# Side-chain replacements in a minibinder against a Bacillales macro domain protein

Target, a macro domain-containing protein from Bacillales: MIKHMKGNLLLSDCNIIGHQANCFSTMGSGIAHQIAKMYPIARNSDTNYPAQPRDRLGSCSYAVCKHEMGEGRIAVFNLYGQYDYGRENKTYTNYQGLRSALNKMMQFVQLLEEREVIPNPKIGLPYRIGAGLARGQWTIIESMIKEVSDFHGRTIYLYEL

Starting binder, 63 residues: MKKYEYYIVIFKFDGKYQVAVEFYNPKKDDAFGVLVYGDLTEEEAKEKAEEAEEKFKEFLEKL

Here is the predicted structure of the unmutated complex.
Amino acid sequence: MIKHMKGNLLLSDCNIIGHQANCFSTMGSGIAHQIAKMYPIARNSDTNYPAQPRDRLGSCSYAVCKHEMGEGRIAVFNLYGQYDYGRENKTYTNYQGLRSALNKMMQFVQLLEEREVIPNPKIGLPYRIGAGLARGQWTIIESMIKEVSDFHGRTIYLYEL
Amino acid sequence: MKKYEYYIVIFKFDGKYQVAVEFYNPKKDDAFGVLVYGDLTEEEAKEKAEEAEEKFKEFLEKL
């Protein structure tokens, strides 16, 4: 199931967080900028991705480190749900790419739990992920997140400021 | 100089294989990585892991 929450995702008790990233390693605006400030190691995974930009779409990179807002560890995922970025009047979100990246994240969360790296995962995403500057349709993205959540049998929390 | 050890992680989910490349810092006990390939057969995962390892050797010289 998905649950809508009011609050700042980065100040929450979520220990699995994701955000939509472009394939050119620009964590310069929005929640991506805030993530890079709080968890600089997440920028390392994005900048050191060993594939060309065109090959990143539909994949993800991650960082696992000390949780700044709680006990234990946090995993931060850069979800490559868009190829490029900009302010043009077009949709930058690739829906199949975002779905693929989310599924990969959910599969890795199972590994993190099984190995007790993060034994009690709580998964958070920004409300309207992919629907802000990337101009994706939120009704499509929300339905897709619900499908991914149901397939993996895990609640996904959507945080709205 | 070198803070990170690297690992090619192959893991199974729902009968299919995934490949990640992970960089681990034993002093800080933190890691970062890329989850590059999914939905693979076991044979495909071995092939993709070899490809990733070759690419990382060049990359490691830059870290």

The site centres on the target strand from Ser59 to Cys65, which pairs with the binder's third strand through backbone hydrogen bonds. On one side lie target Ile41, Asn44, Ser45 and Asn48, in a helix, and the loop residues Tyr49 and Pro50. On the other, a helix presents Lys104, Gln107, Phe108 and Leu111, with Phe151 and His152 nearby.

All structures, and all judgements of whether binding rises, falls or holds, are computed rather than measured. Each step modifies the running best, initially the starting binder, and is compared with it.

## Step 1: K55E/F59I

In the binder's helix, Lys55 grazes target Pro50 and Phe59 rests against target Asn48. Predicted binding strength for K55E/F59I is about level with the running best, which stays in place. Both new residues reach Pro50, and Ile59 keeps Asn48, but binder Leu35 loses target Lys104. The small gains and the loss may cancel.

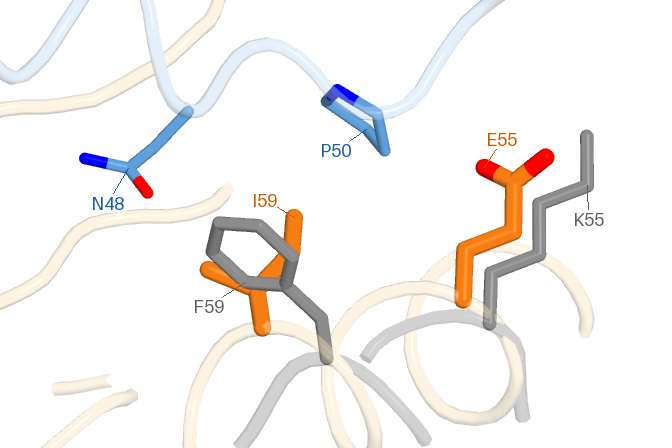
K55E/F59I beside target Asn48 and Pro50, with old side chains gray, new ones orange and target residues blue. Only one of the repeated predictions is pictured each time, with dashes for its possible hydrogen bonds; the discussion ignores those that don't recur across predictions.

## Step 2: F32W/V34F

On the binder's pairing strand, Phe32 contacts target Ile41, Asn44, Ser45, Asn48 and Ala63, while Val34 contacts Tyr49, Pro50 and Ser61. The prediction for F32W/V34F is a gain in affinity, and it becomes the running best. Trp32 keeps the old partners except Asn44, Phe34 adds Asn48, and binder Leu35 reaches target Phe77. Larger rings probably cover this surface more fully, though their contributions cannot be separated.

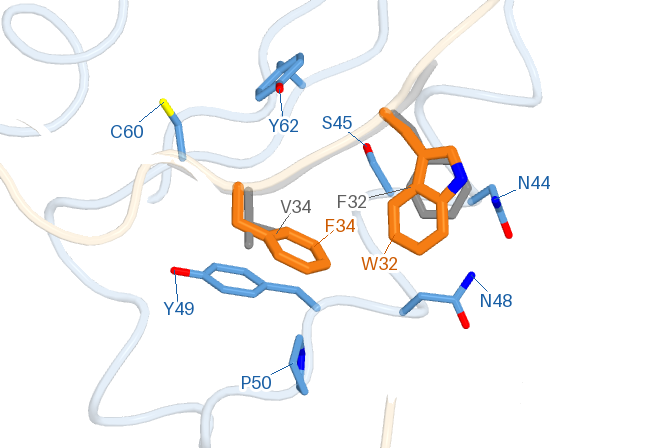
F32W/V34F with target Asn44, Ser45, Asn48, Tyr49, Pro50 and Tyr62.

## Step 3: F34I/G38Y

Binder Phe34 spans target Asn48, Tyr49, Pro50 and Ser61, and Gly38, in a loop, only skirts target Lys104. With F34I/G38Y, modelled binding deteriorates relative to the running best. Tyr38 meets Lys104, but Ile34 gives up Asn48 and Ser61, and binder Gln18 loses its hydrogen bond to target Gln107. The shorter reach of isoleucine may be costly, as may the loss of a flexible glycine.

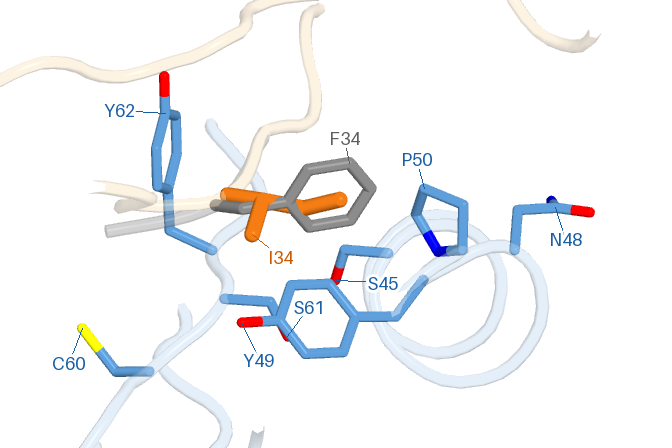
F34I with target Asn48, Tyr49, Pro50 and Ser61.

## Step 4: F13Y/F34M

Phe13, on the binder's first strand, touches target Gln107, Gln110 and His152, and Phe34 again starts against Asn48, Tyr49, Pro50 and Ser61. With F13Y/F34M, the predicted association seems to hold, and the running best is unchanged. Tyr13 adds a hydrogen bond to His152, whereas Met34 retains only Tyr49 and Pro50. A gain at one position could be masking a loss at the other.

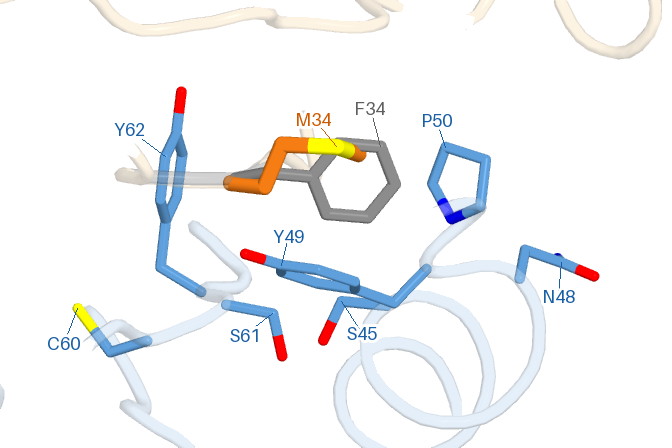
F34M with target Asn48, Tyr49, Pro50 and Ser61.

## Step 5: Q18R/W32F

Gln18, on the binder's second strand, touches target Lys104 and hydrogen-bonds to Gln107. Binder Trp32 covers target Ile41, Ser45, Asn48 and Ala63. Once Q18R/W32F is made, the computed interaction weakens. Arg18 still bonds to Gln107 but leaves Lys104, and Phe32 misses Asn48. Either a positive charge near the lysine or the smaller ring could be responsible.

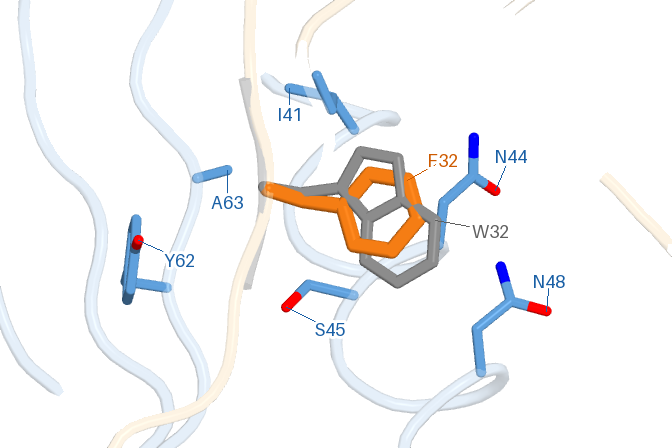
W32F with target Ile41, Ser45, Asn48 and Ala63.

## Step 6: V9I/D14K

Binder Val9, on the first strand, lies at the fringe of target Leu111 and Arg115, and the loop residue Asp14 scarcely reaches target Phe151. The V9I/D14K variant is predicted to bind more tightly than the running best and replaces it. Ile9 remains peripheral, while Lys14 lies against Phe151 and hydrogen-bonds to its backbone. The long lysine side chain is the likelier contributor, although it is not tested alone.

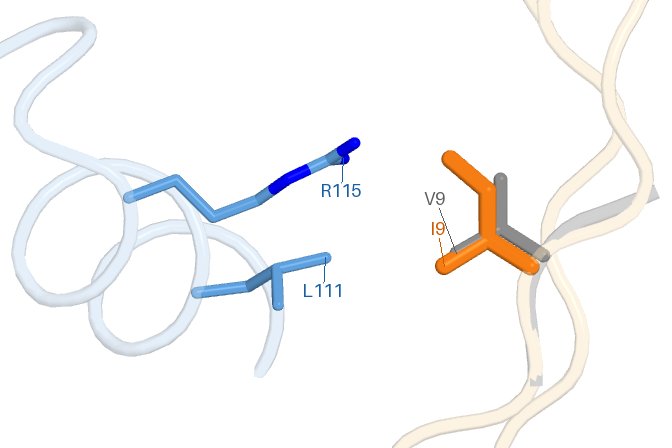
V9I with target Leu111 and Arg115.

## Step 7: D30E/F59L

Binder Asp30, on the pairing strand, contacts target Ile41 and Cys65, and helix residue Phe59 contacts target Asn48. Predicted binding strength for D30E/F59L is higher, so both replacements carry forward. Glu30 keeps the same partners and Leu59 adds Pro50. Ile59 also reached Pro50 in step 1 without a net gain, so the contacts do not fully explain this result.

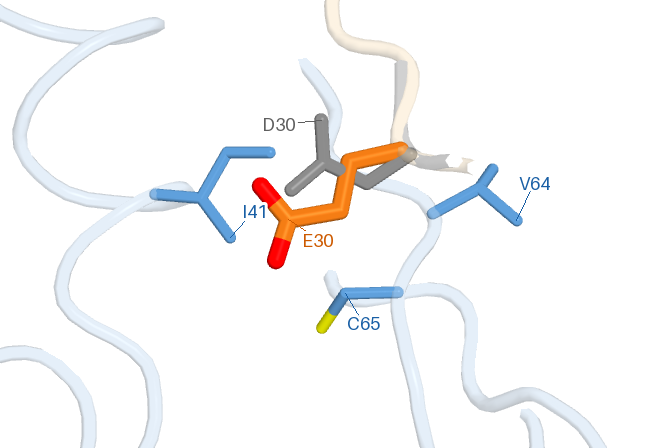
D30E with target Ile41, Val64 and Cys65.

## Step 8: F11W/E53A

Phe11, on the binder's first strand, sits against target Gln107, Phe108 and Leu111, while helix residue Glu53 has no lasting target contact. The prediction for F11W/E53A is little change in affinity, and it is not adopted. Trp11 adds a hydrogen bond to the Gln107 backbone, and Ala53 stays clear of the target. Binder Asp39 also bonds to Gln107, but binder Phe13, Gln18 and Val36 lose contact with target Phe151, Lys104 and Tyr49, respectively, perhaps offsetting the gains.

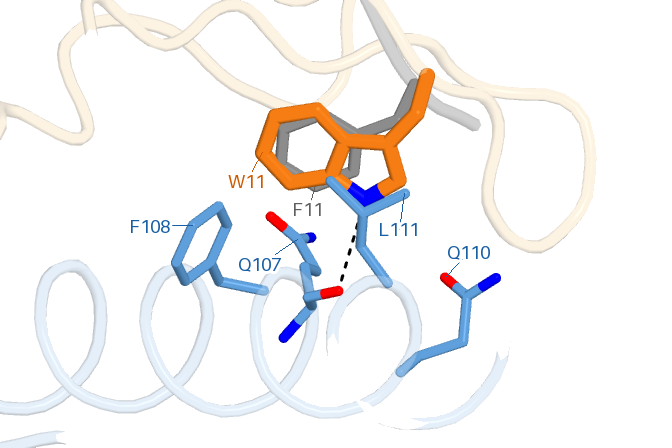
F11W with target Gln107, Phe108, Gln110 and Leu111.

## Step 9: W32T/L35F

Binder Trp32 covers target Ile41, Ser45, Asn48 and Ala63. Binder Leu35 pairs with the backbone of target Cys60 and nestles among Cys60, Tyr62, Phe77, Lys104 and Phe108. For W32T/L35F, modelled binding declines. Thr32 loses Asn48 and Ala63, and Phe35 keeps the backbone bond but loses all its aromatic neighbours. Threonine is probably too small for its site, and phenylalanine may be the wrong shape for the leucine pocket.

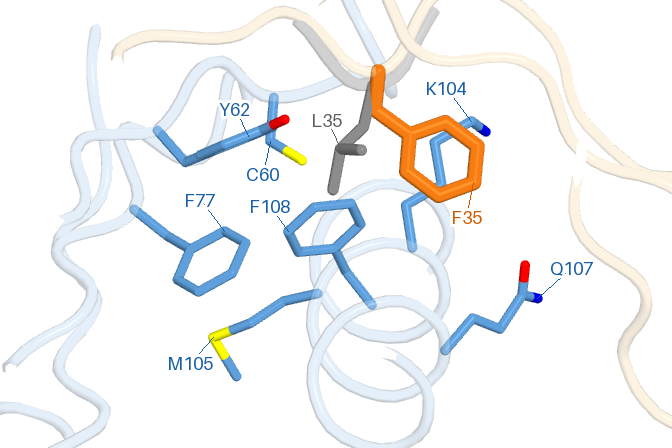
L35F with target Cys60, Tyr62, Phe77, Lys104 and Phe108.

## Step 10: Q18D/A31I

Binder Gln18 engages target Lys104 and Gln107, and Ala31 forms a backbone hydrogen bond with target Val64. With Q18D/A31I, the predicted association seems to deteriorate. Ile31 keeps that bond and adds side-chain contact with Val64, but Asp18 loses Lys104 and hardly reaches Gln107. Aspartate may be too short here, although binder Phe13 and Phe34 also lose target Phe151 and Ser61, respectively.

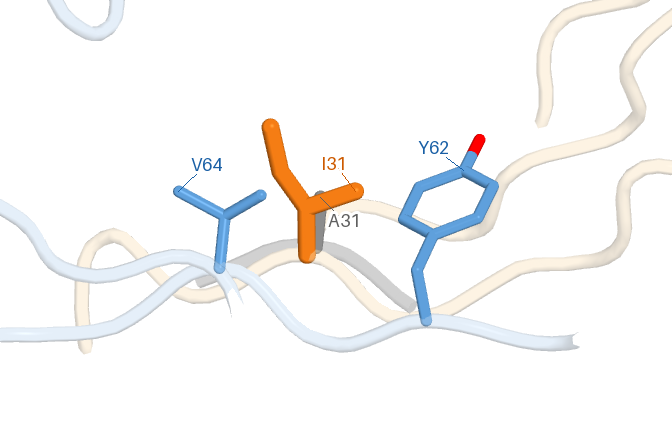
A31I with target Tyr62 and Val64.

## Step 11: L35I/F56L

Binder Leu35 occupies the pocket lined by target Tyr62, Phe77 and Phe108, and Phe56, in the binder's helix, leans on target Pro50. Once L35I/F56L is made, the computed interaction is undermined. Ile35 no longer reaches Phe77, and Leu56 has no persistent target contact. Branching nearer the backbone may limit how deeply isoleucine enters, while position 56 gives up a ring of the kind that often stacks on proline.

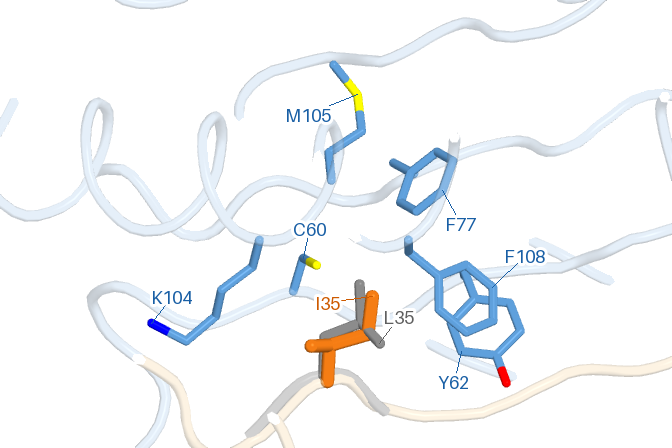
L35I with target Cys60, Tyr62, Phe77, Lys104 and Phe108.

## Step 12: F13L/F34M

Binder Phe13 touches target Gln107, Gln110, Phe151 and His152, and Phe34 spans target Asn48, Tyr49, Pro50 and Ser61. The F13L/F34M variant is expected to bind less tightly than the running best. Leu13 loses Phe151 and His152, and Met34 again loses Asn48 and Ser61. Met34 was tolerated alongside Tyr13 in step 4, which suggests that a ring matters at position 13, though the backgrounds differ.

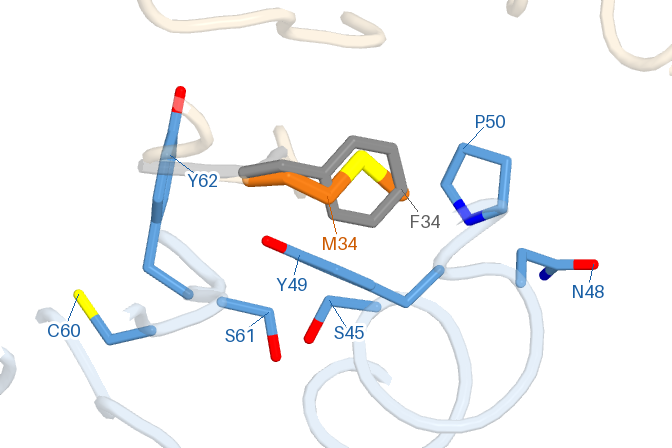
F34M with target Asn48, Tyr49, Pro50 and Ser61.

## Step 13: E30N/F56Y

Binder Glu30 contacts target Ile41 and Cys65, and Phe56 contacts target Pro50. Predicted binding strength for E30N/F56Y seems level with the running best, which is retained. Both new residues keep the same partners. Position 30 apparently need not be charged, and tyrosine preserves the ring against the proline.

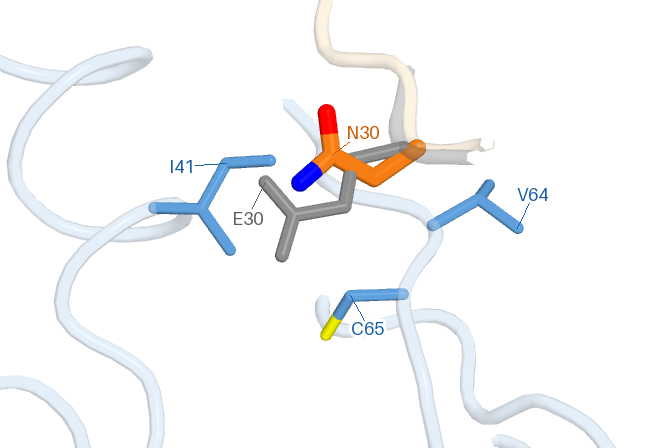
E30N with target Ile41, Val64 and Cys65.

## Step 14: Q18R/D29S

Binder Gln18 engages target Lys104 and Gln107, and Asp29, on the pairing strand, forms a salt bridge with target Arg73. The prediction for Q18R/D29S is a large loss of affinity. Arg18 again keeps Gln107 and leaves Lys104, while Ser29 only brushes Val64 and Arg73. The drop exceeds that of step 5, which also included Q18R, pointing to the broken salt bridge without isolating it.

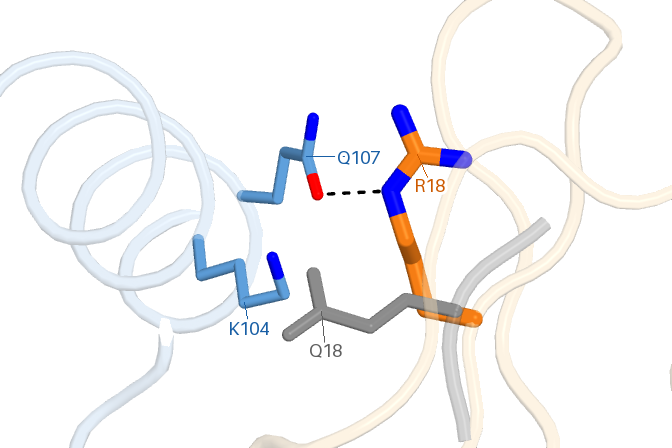
Q18R with target Lys104 and Gln107.

## Step 15: A31V/F56V

Binder Ala31 pairs with the backbone of target Val64, and Phe56 rests on target Pro50. For A31V/F56V, modelled binding falls below the running best. Val31 keeps the backbone bond without adding contacts, Val56 loses Pro50, and binder Glu22 no longer lies closely against target Tyr62. The missing ring at 56 is a plausible cause, as in step 11, but a branched residue at 31 also accompanied the decline in step 10.

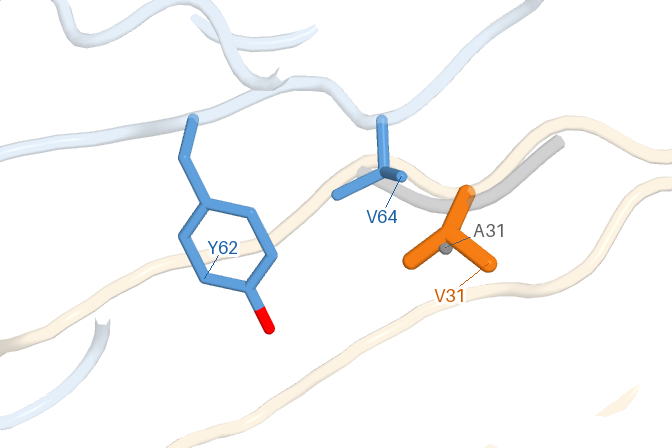
A31V with target Tyr62 and Val64.

## Step 16: I9Q/E22L

Binder Ile9 lies just at the edge of target Leu111 and Arg115. Glu22, on the binder's second strand, touches and hydrogen-bonds to target Tyr62. With I9Q/E22L, the predicted association seems to hold, and the running best stands. Gln9 gains a hydrogen bond to Arg115, while Leu22 largely leaves Tyr62. The backbone of binder Val21 now bonds to Tyr62 and Ala20 meets target Phe108, which may compensate.

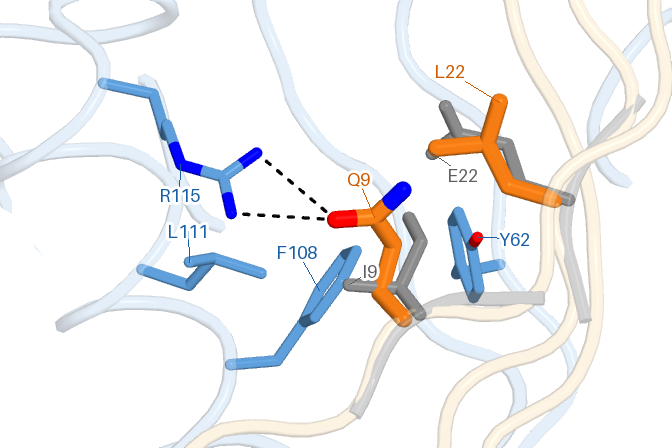
I9Q/E22L with target Tyr62, Phe108, Leu111 and Arg115.

## Step 17: F11W/F13Y

Binder Phe11 contacts target Gln107, Phe108 and Leu111, and Phe13 contacts Gln107, Gln110, Phe151 and His152. Once F11W/F13Y is made, the computed interaction is strengthened, giving a new running best. Trp11 hydrogen-bonds to the Gln107 backbone, Tyr13 to His152, and binder Asp39 to Gln107, while binder Lys14 and Gln18 lose their hydrogen bonds. Rings bearing a polar group seem to suit this mixed surface. Each replacement appeared earlier in a neutral pair, so they may work together, or their earlier partners may have hidden a benefit.

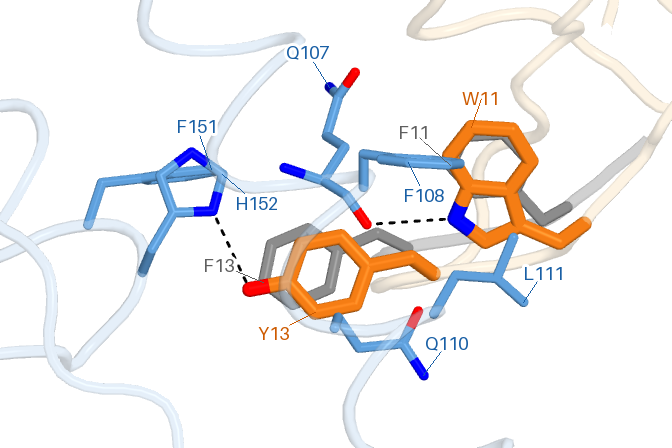
F11W/F13Y with target Gln107, Phe108, Gln110, Leu111, Phe151 and His152.

## The final design

The best design overall carries V9I/F11W/F13Y/D14K/D30E/F32W/V34F/F59L. It is predicted to bind far better than the starting binder, and its interface is modelled with confidence.

Final binder: MKKYEYYIIIWKYKGKYQVAVEFYNPKKDEAWGFLVYGDLTEEEAKEKAEEAEEKFKELLEKL

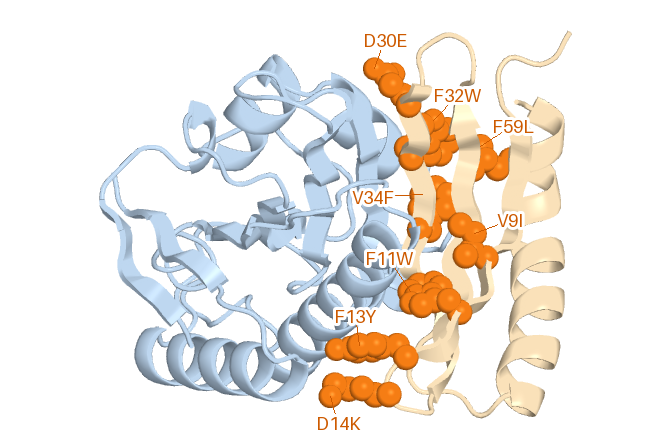
The final complex, with the target pale blue, the binder pale orange and side chains that differ from the start as orange spheres.

## What the target asks of a binder

The predictions favor a strand whose backbone, at binder positions 31, 33 and 35, pairs with target Val64, Tyr62 and Cys60. Along it, they favor aspartate at 29 facing target Arg73, alanine at 31, tryptophan at 32 and phenylalanine at 34 over the Ile41 to Pro50 surface, and leucine at 35 in the aromatic pocket.

Against target Gln107 and His152, the preferred combination is tryptophan at binder position 11 and tyrosine at 13, supported by lysine at 14 and glutamine at 18. Near target Pro50, an aromatic ring at 56 and leucine at 59 fare well. Positions 9, 22 and 30 appear more tolerant.

Because replacements come in pairs, individual cautions are inferences. The predictions argue most strongly against removing the charge at 29. They also disfavor arginine or aspartate at 18, branched residues at 31, a smaller side chain at 32, isoleucine or phenylalanine at 35, and aliphatic residues in place of the rings at 13 and 56.